# Editing a minibinder against a Rhodobacterales anti-sigma factor antagonist

The site on this anti-sigma factor antagonist from Rhodobacterales asks a binder to cover greasy surface while accommodating the charges around it. The target's Phe52, Leu62, Leu83, Ile90, Phe93 and Ile96 supply the nonpolar surface, with basic Arg59, Lys66 and Arg70 along one helix and acidic Glu86 and Glu89 along another. All structures here are computed models, and the binding outcomes are predictions drawn from them, not measurements.

Target sequence: MNIKVTDDGSVALVRPEGKLDSSNAPEFEAAIVQVIDGKMTSLIIDLSKVTFMASAGLRVLLGTAKSLSRDDRALRVFGLNSLVRETFEISGFISIIDVRDSEAEARDGLD

Starting binder sequence: MSEKEERREEIRKRINKKDFERLLEFFENTDDENVLNFLEFDEDDFEEEDDPDMREFYREFQRYFKKLDEAIEELAELFKQ

Predicted structure:
Amino acid sequence: MNIKVTDDGSVALVRPEGKLDSSNAPEFEAAIVQVIDGKMTSLIIDLSKVTFMASAGLRVLLGTAKSLSRDDRALRVFGLNSLVRETFEISGFISIIDVRDSEAEARDGLD
Amino acid sequence: MSEKEERREEIRKRINKKDFERLLEFFENTDDENVLNFLEFDEDDFEEEDDPDMREFYREFQRYFKKLDEAIEELAELFKQ
Repeated sequence: MNIKVTDDGSVALVRPEGKLDSSNAPEFEAAIVQVIDGKMTSLIIDLSKVTFMASAGLRVLLGTAKSLSRDDRALRVFGLNSLVRETFEISGFISIIDVRDSEAEARDGLD
Repeated sequence: MSEKEERREEIRKRINKKDFERLLEFFENTDDENVLNFLEFDEDDFEEEDDPDMREFYREFQRYFKKLDEAIEELAELFKQ
């Protein structure tokens, strides 16, 4: 799966593309770990090019949120399409993941 | 759109948010940061001598997300219509 990473020193931004499921969730997680490990920056995930998210992707987000929370680092997400947003809603993830309406809102107070 | 909305609600009702809240409470109170990565493995990877509370947590977590995947696939089909 294509994953773009940007790190400007104050916040890191991870941009996966396509369908996020059990076949590529380990790759998604590895990209996140590589960008946050050994640092104190907060993380933003841009889902605007993600067309489908299975529970494997949600599990990566949950573990990431817990890992960052221990360091008082934020995890924020934006760009949910209607299907992915509904997935977050039925799973209960909408109430535990900090979902923002835009990149600008996701960056607010972090950079 | 009302038919899609009714179907969406039927799919939503199969997912019990109280089960998720219980799993979150256990997850947040555990020190094992590798819990979610470990749950990507087959249930058969657990030994009988493993911590039975952790084993039951993993089983409940896997069961919840298996039901969730079934619901997500139904949602995806609904959104194609």

The 81-residue binder meets the target through helices 1, 2 and 4 and their neighbouring loops. Below, residues belong to the binder unless identified as the target's.

## Trial 1: valine in place of Leu36

Leu36, in a loop, rests against target Leu62. With valine there, the predicted binding outlook is neutral, and the edit is not kept. The shorter side chain makes no steady contact, which suggests that the leucine contributes little.

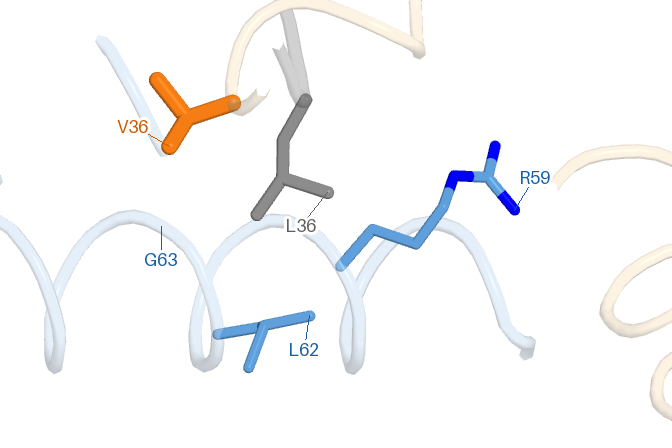
Valine in place of Leu36 near target Arg59, Leu62 and Gly63, with the old side chain gray, the new one orange and target residues blue. Only one of the repeated predictions is pictured each time, with dashes for its possible hydrogen bonds; the discussion ignores those that don't recur across predictions.

## Trial 2: leucine in place of Arg12

Arg12, on helix 1, forms a salt bridge with target Glu89 and lies against target Ile90. Should the binder carry leucine, its affinity is expected to hold steady, so arginine stays. Leucine retains the nonpolar contact, and Asp32 gains a salt bridge with target Arg70. The lost charge pair may be dispensable or offset by the new one.

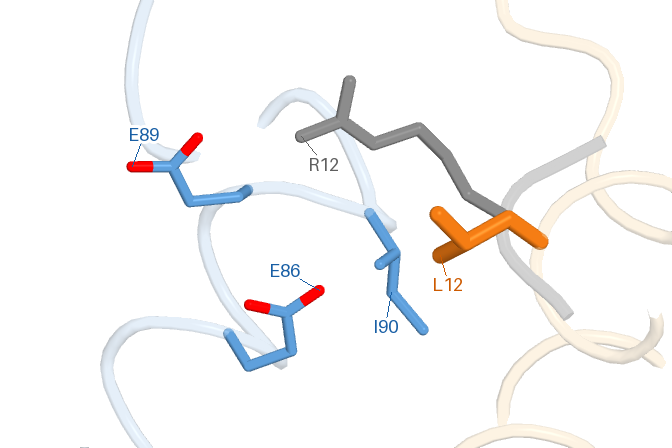
Leucine in place of Arg12, with target Glu86, Glu89 and Ile90.

## Trial 3: tyrosine in place of Asp69, methionine in place of Ala76

On helix 4, Asp69 hydrogen-bonds to the side chain and backbone of target Ser55, while Ala76 sits against target Phe52 and Leu83. Under these edits, predicted affinity goes down sharply, and both are discarded. The variant cannot be placed reliably on the target. Lost hydrogen bonds or crowding by either larger residue could be responsible.

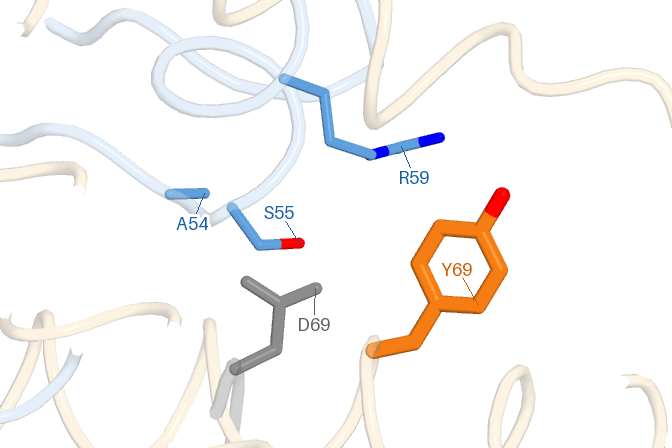
Tyrosine in place of Asp69, overlaid on the earlier design's pose, with target Ala54, Ser55 and Arg59.

## Trial 4: methionine in place of Phe20, tyrosine in place of Leu75

Phe20, on helix 2, covers target Gly92, Phe93 and Ile96; Leu75, on helix 4, contacts target Glu86 and Ile90. The pair greatly weakens predicted binding and is dropped. Methionine misses target Ile96, tyrosine misses target Glu86, and Lys17 loses its hydrogen bond to the backbone of target Glu89. Poorer nonpolar fit is a plausible cause, though neither edit can be singled out.

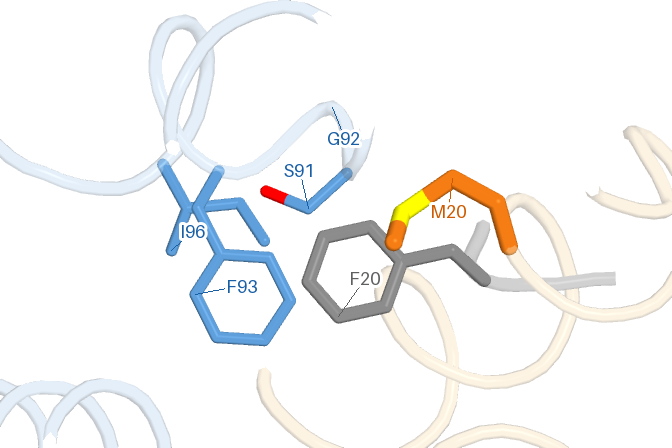
Methionine in place of Phe20, with target Ser91, Gly92, Phe93 and Ile96.

## Trial 5: valine in place of Arg8, proline in place of Leu68

Arg8, on helix 1, pairs with target Glu86, and Leu68, on helix 4, nestles against target Ile90 and Ser91. In the model, this variant looks like a far worse binder than the best design so far and is rejected. No trustworthy pose emerges. Proline lacks the backbone hydrogen a helix needs, making it the likelier culprit, although valine also removes a salt bridge.

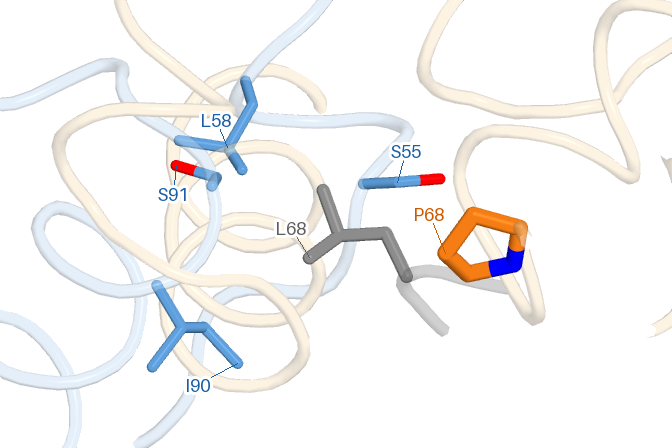
Proline in place of Leu68, overlaid on the earlier design's pose, with target Ser55, Leu58, Ile90 and Ser91.

## Trial 6: alanine in place of Glu28

Glu28, on helix 2, only grazes target Lys66. The alanine variant's computed binding parallels that of the best design so far, which stands. Alanine is just as marginal a neighbour, so the acid probably adds little.

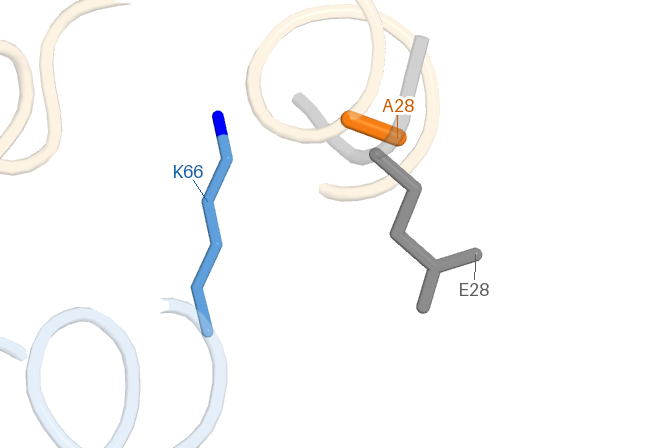
Alanine in place of Glu28, with target Lys66.

## Trial 7: glutamine in place of Ile11, alanine in place of Asp32

Ile11, on helix 1, has no steady target contact, and loop residue Asp32 just brushes target Lys66. The predicted outlook for the pair is negative, and neither edit is kept. Their contacts are unchanged, and Leu68 even gains one with target Ser55, so the contacts do not explain the decline.

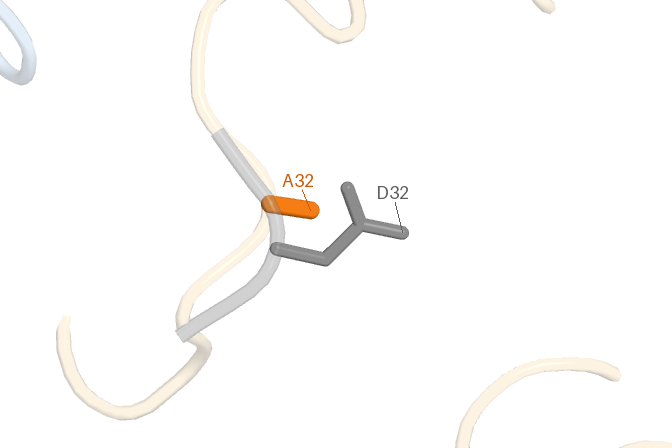
Alanine in place of Asp32, with no target residue near enough to draw.

## Trial 8: aspartate in place of Glu33

Glu33, in a loop, forms a salt bridge with target Arg70. With aspartate, affinity is expected to stay level, and glutamate remains. The shorter acid makes the same bridge, apparently because the loop and the arginine can absorb the difference.

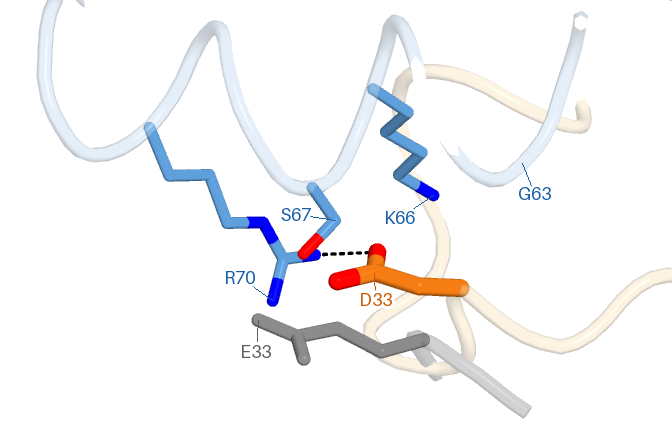
Aspartate in place of Glu33, with target Gly63, Lys66, Ser67 and Arg70.

## Trial 9: glycine in place of Glu33, tryptophan in place of Phe61

Glu33 pairs with target Arg70, whereas Phe61, on helix 4, has no steady target contact. Under these edits, modelled affinity holds steady, and neither is adopted. Glycine gives up the bridge while tryptophan reaches target Leu62. The effects may cancel, or both may be small.

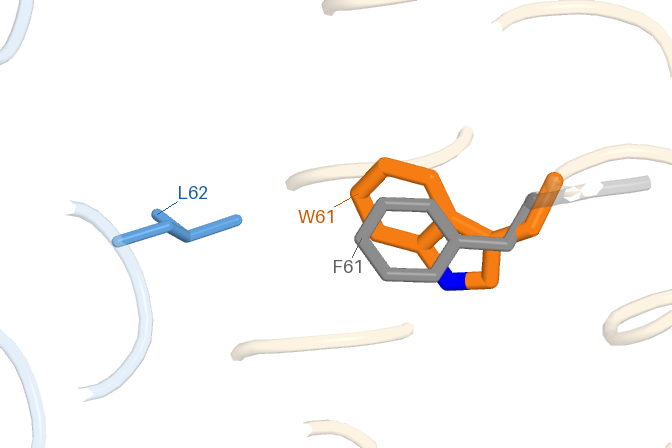
Tryptophan in place of Phe61, with target Leu62.

## Trial 10: glutamate in place of Arg8, aspartate in place of Glu28

Arg8 bridges to target Glu86, and Glu28 skims target Lys66. The edits have no clear effect on predicted binding and are set aside. Glu8 brings like charges together, while Asp28 forms a salt bridge with target Lys66. That lysine also gains contact with Val35 but loses a hydrogen bond to the Thr30 backbone. Water may screen the repulsion, or the new bridge may offset it.

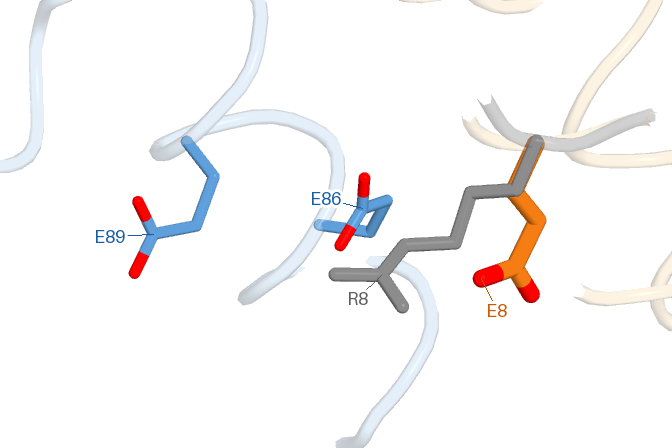
Glutamate in place of Arg8, with target Glu86 and Glu89.

## Trial 11: lysine in place of Arg12

Arg12 engages target Glu89 and Ile90. The lysine variant is predicted to bind neither better nor worse than the best design so far, so arginine stays. Lysine switches its salt bridge to target Glu86 and, like leucine, still touches target Ile90. That shared contact may matter more than the charge.

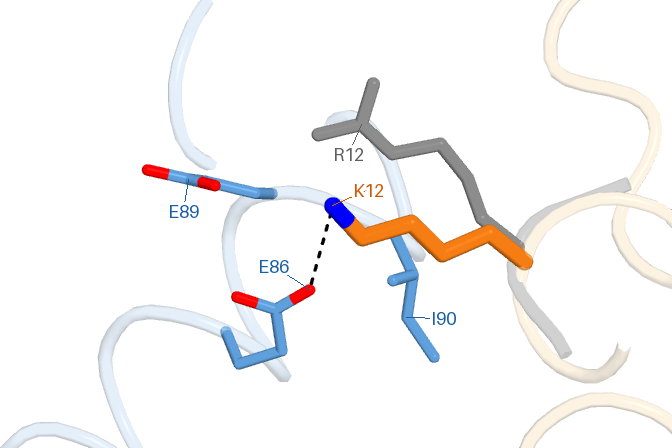
Lysine in place of Arg12, with target Glu86, Glu89 and Ile90.

## Trial 12: phenylalanine in place of Leu68

Leu68 fits against target Ile90 and Ser91. In computed binding, the phenylalanine variant underperforms the best design so far and is dropped. The ring additionally reaches target Ser55, Leu58 and Thr87, but its neighbours suffer. Tyr64 loses its hydrogen bond to the backbone of target Ser91, Phe65 leaves target Phe93, and Leu75 leaves target Glu86. The extra bulk probably unseats helix 4.

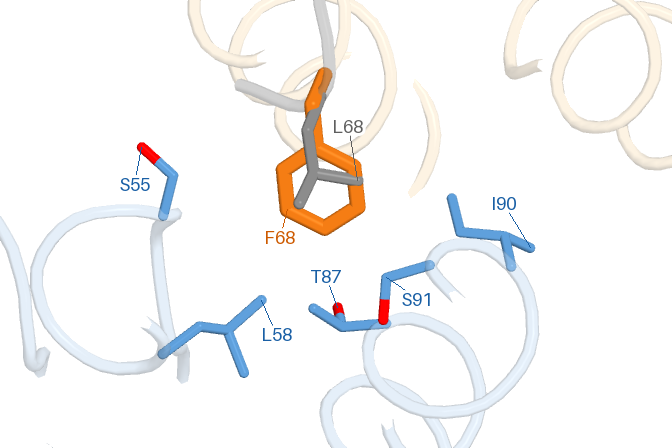
Phenylalanine in place of Leu68, with target Ser55, Leu58, Thr87, Ile90 and Ser91.

## Trial 13: phenylalanine in place of Leu36

Leu36 touches target Leu62. The predicted outlook with phenylalanine is neutral, and the edit is not retained. The ring settles elsewhere, among target Glu29, Val33, Gly63, Thr64 and Ser67. As with valine, the loop seems to accept a different size without net benefit.

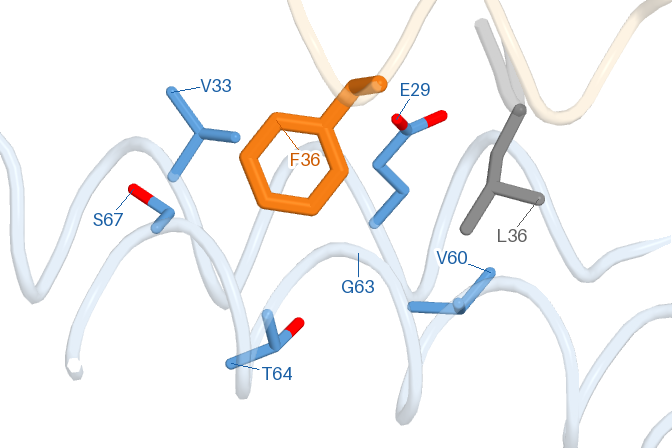
Phenylalanine in place of Leu36, with the old binder overlaid on the new pose, near target Glu29, Val33, Gly63, Thr64 and Ser67.

## Trial 14: isoleucine in place of Phe27

Phe27, on helix 2, lies against target Leu62 and Lys66, and its backbone hydrogen-bonds to the lysine. Should the binder carry isoleucine, its affinity is predicted to rise, and this variant becomes the best design so far. Ile27 keeps both interactions with target Lys66 but leaves target Leu62. The lysine exchanges its Thr30 hydrogen bond for contact with Leu36, and Lys17 reaches target Gly92. A smaller side chain may let helix 2 and the following loop settle more comfortably.

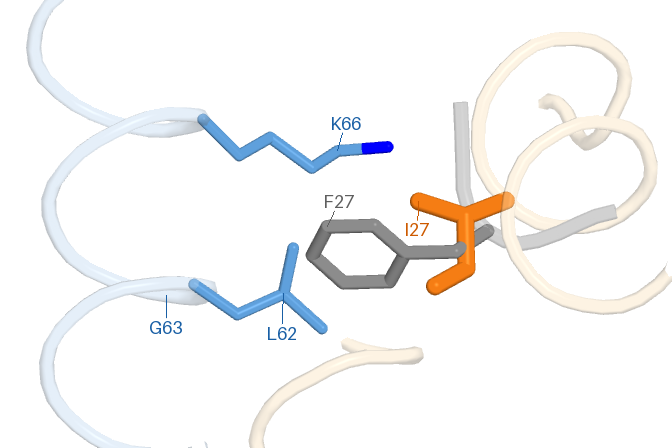
Isoleucine in place of Phe27, with target Leu62, Gly63 and Lys66.

## Trial 15: isoleucine in place of Leu36, tyrosine in place of Phe79

Leu36 now contacts target Leu62, Gly63 and Lys66, while Phe79, on helix 4, lies against target Ser82, Leu83 and Glu86. Under these edits, predicted affinity goes up, and both are carried forward. Tyr79 keeps its packing against target Ser82 and Leu83 and adds hydrogen bonds to the serine's backbone and to target Glu86. Ile36 has no steady contact, but Ile27 reaches target Leu62, and Arg8 and Arg12 regain their salt bridges. The hydroxyl's fit to this polar edge is an appealing explanation, though neither edit is tested alone.

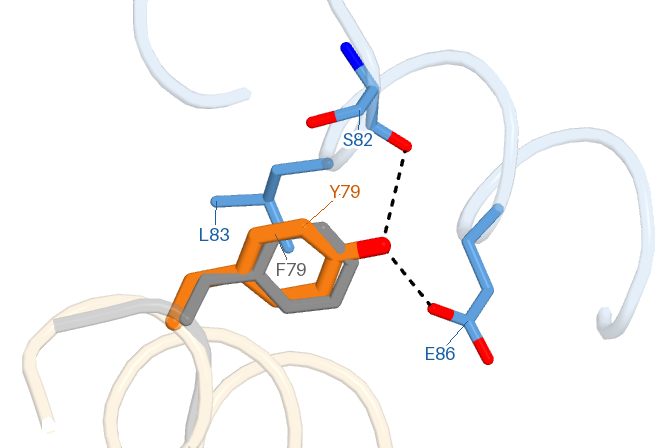
Tyrosine in place of Phe79, with target Ser82, Leu83 and Glu86.

## Trial 16: tyrosine in place of Ala71

Ala71, on helix 4, is only just in reach of target Ile90. Tyrosine weakens predicted binding and is discarded. The ring makes no more contact than alanine does, so the contacts leave the loss unexplained.

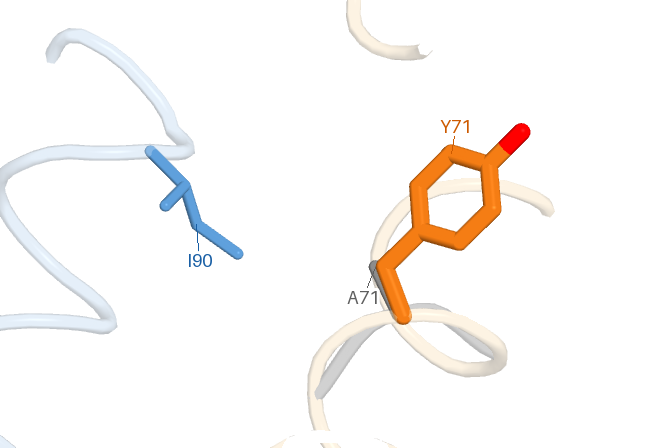
Tyrosine in place of Ala71, with target Ile90.

## Trial 17: glutamate in place of Arg22, tyrosine in place of Phe61

Arg22, on helix 2, has no steady target contact, and Phe61 now leans on target Arg59. The modelled variant looks about as good a binder as the best design so far, which stands. Glu22 stays clear of the target and Tyr61 keeps the arginine contact, though Phe38 loses its own. Position 61 seems tolerant of different aromatic rings.

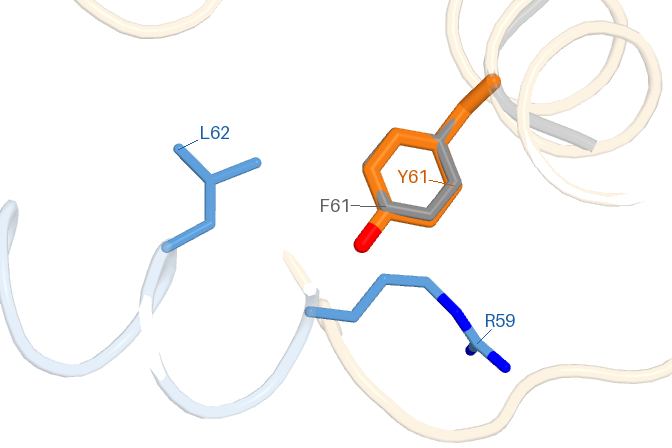
Tyrosine in place of Phe61, with target Arg59 and Leu62.

## Trial 18: glutamate in place of Asn37, isoleucine in place of Ala71

Loop residue Asn37 has no steady target contact, and Ala71 grazes target Ile90. The variant's predicted binding falls short of the best design so far, and both edits are dropped. Ile71 does pack against target Ile90, and Glu37 makes no steady contact. However, Glu40 approaches the like-charged target Glu29, Asp32 loses its bridge to target Arg70, and Phe38 leaves target Arg59. The loop rearrangement may be costly, as may bulk at position 71, given the tyrosine result.

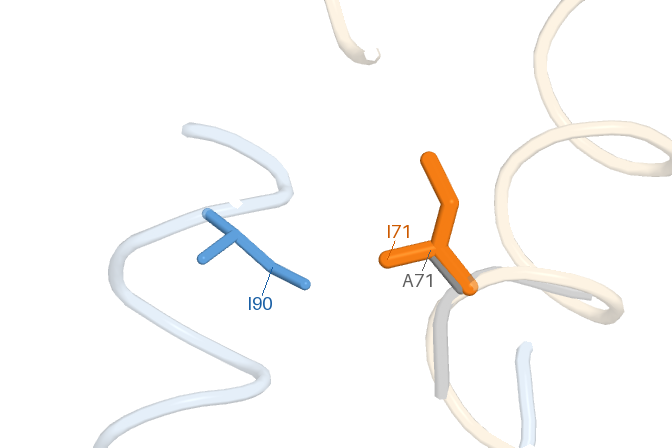
Isoleucine in place of Ala71, with target Ile90.

## Trial 19: leucine in place of Phe65, glutamate in place of Asp69

Phe65, on helix 4, spans target Ser55, Arg59 and Phe93, and Asp69 both hydrogen-bonds to and rests on that serine. The predicted outlook is negative, and neither edit is kept. Leucine loses target Phe93 and barely reaches the other two, while glutamate preserves the hydrogen bonds without the close packing. Loop contacts shift, and Arg12 and Asp32 each lose a salt bridge. A looser fit around target Ser55 is plausible, but the edits cannot be separated.

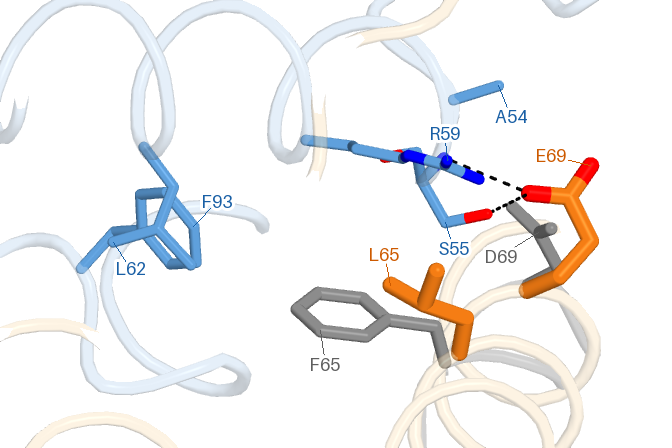
Leucine in place of Phe65 and glutamate in place of Asp69, with target Ala54, Ser55, Arg59, Leu62 and Phe93.

## The final design and what the target favors

The best design overall comes from trial 15, with isoleucine in place of Phe27 and Leu36 and tyrosine in place of Phe79. It is predicted to bind better than the starting design, and its interface is modelled with confidence.

Final binder sequence: MSEKEERREEIRKRINKKDFERLLEFIENTDDENVINFLEFDEDDFEEEDDPDMREFYREFQRYFKKLDEAIEELAELYKQ

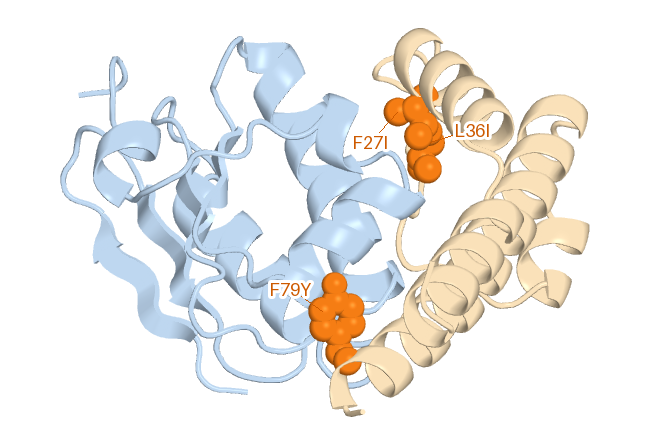
The final complex, with the target pale blue, the binder pale orange and side chains that differ from the start as orange spheres.

The predictions favor a closely fitted nonpolar core. Helix 4 carries much of it: aromatic Phe65 against target Phe93, medium-sized Leu68 and Leu75 against target Ile90, and Ile72 and small Ala76 against target Phe52. Helix 2 adds Phe20 over target Phe93 and Ile96, and does better with isoleucine than phenylalanine at position 27, beside target Leu62 and Lys66. In the final model, loop residues Phe38 and Leu39 also pack against the target and hydrogen-bond to its Arg59 through their backbones.

Around this core, the predictions favor well-placed hydrogen bonds: short, acidic Asp69 at target Ser55, Tyr64 at target Ser91, and Tyr79 at target Ser82 and Glu86. Support for Phe20, Phe65, Asp69, Leu75, Ala76 and Tyr79 comes from paired edits, so their individual contributions remain uncertain. The salt bridges at positions 8, 12 and 33 appear negotiable, and positions 36 and 61 accept several side chains.

The predictions argue against proline within helix 4, an aromatic ring at position 68 and added bulk at position 71. On this target, a side chain that touches more surface helps little if it disturbs its neighbours' fit.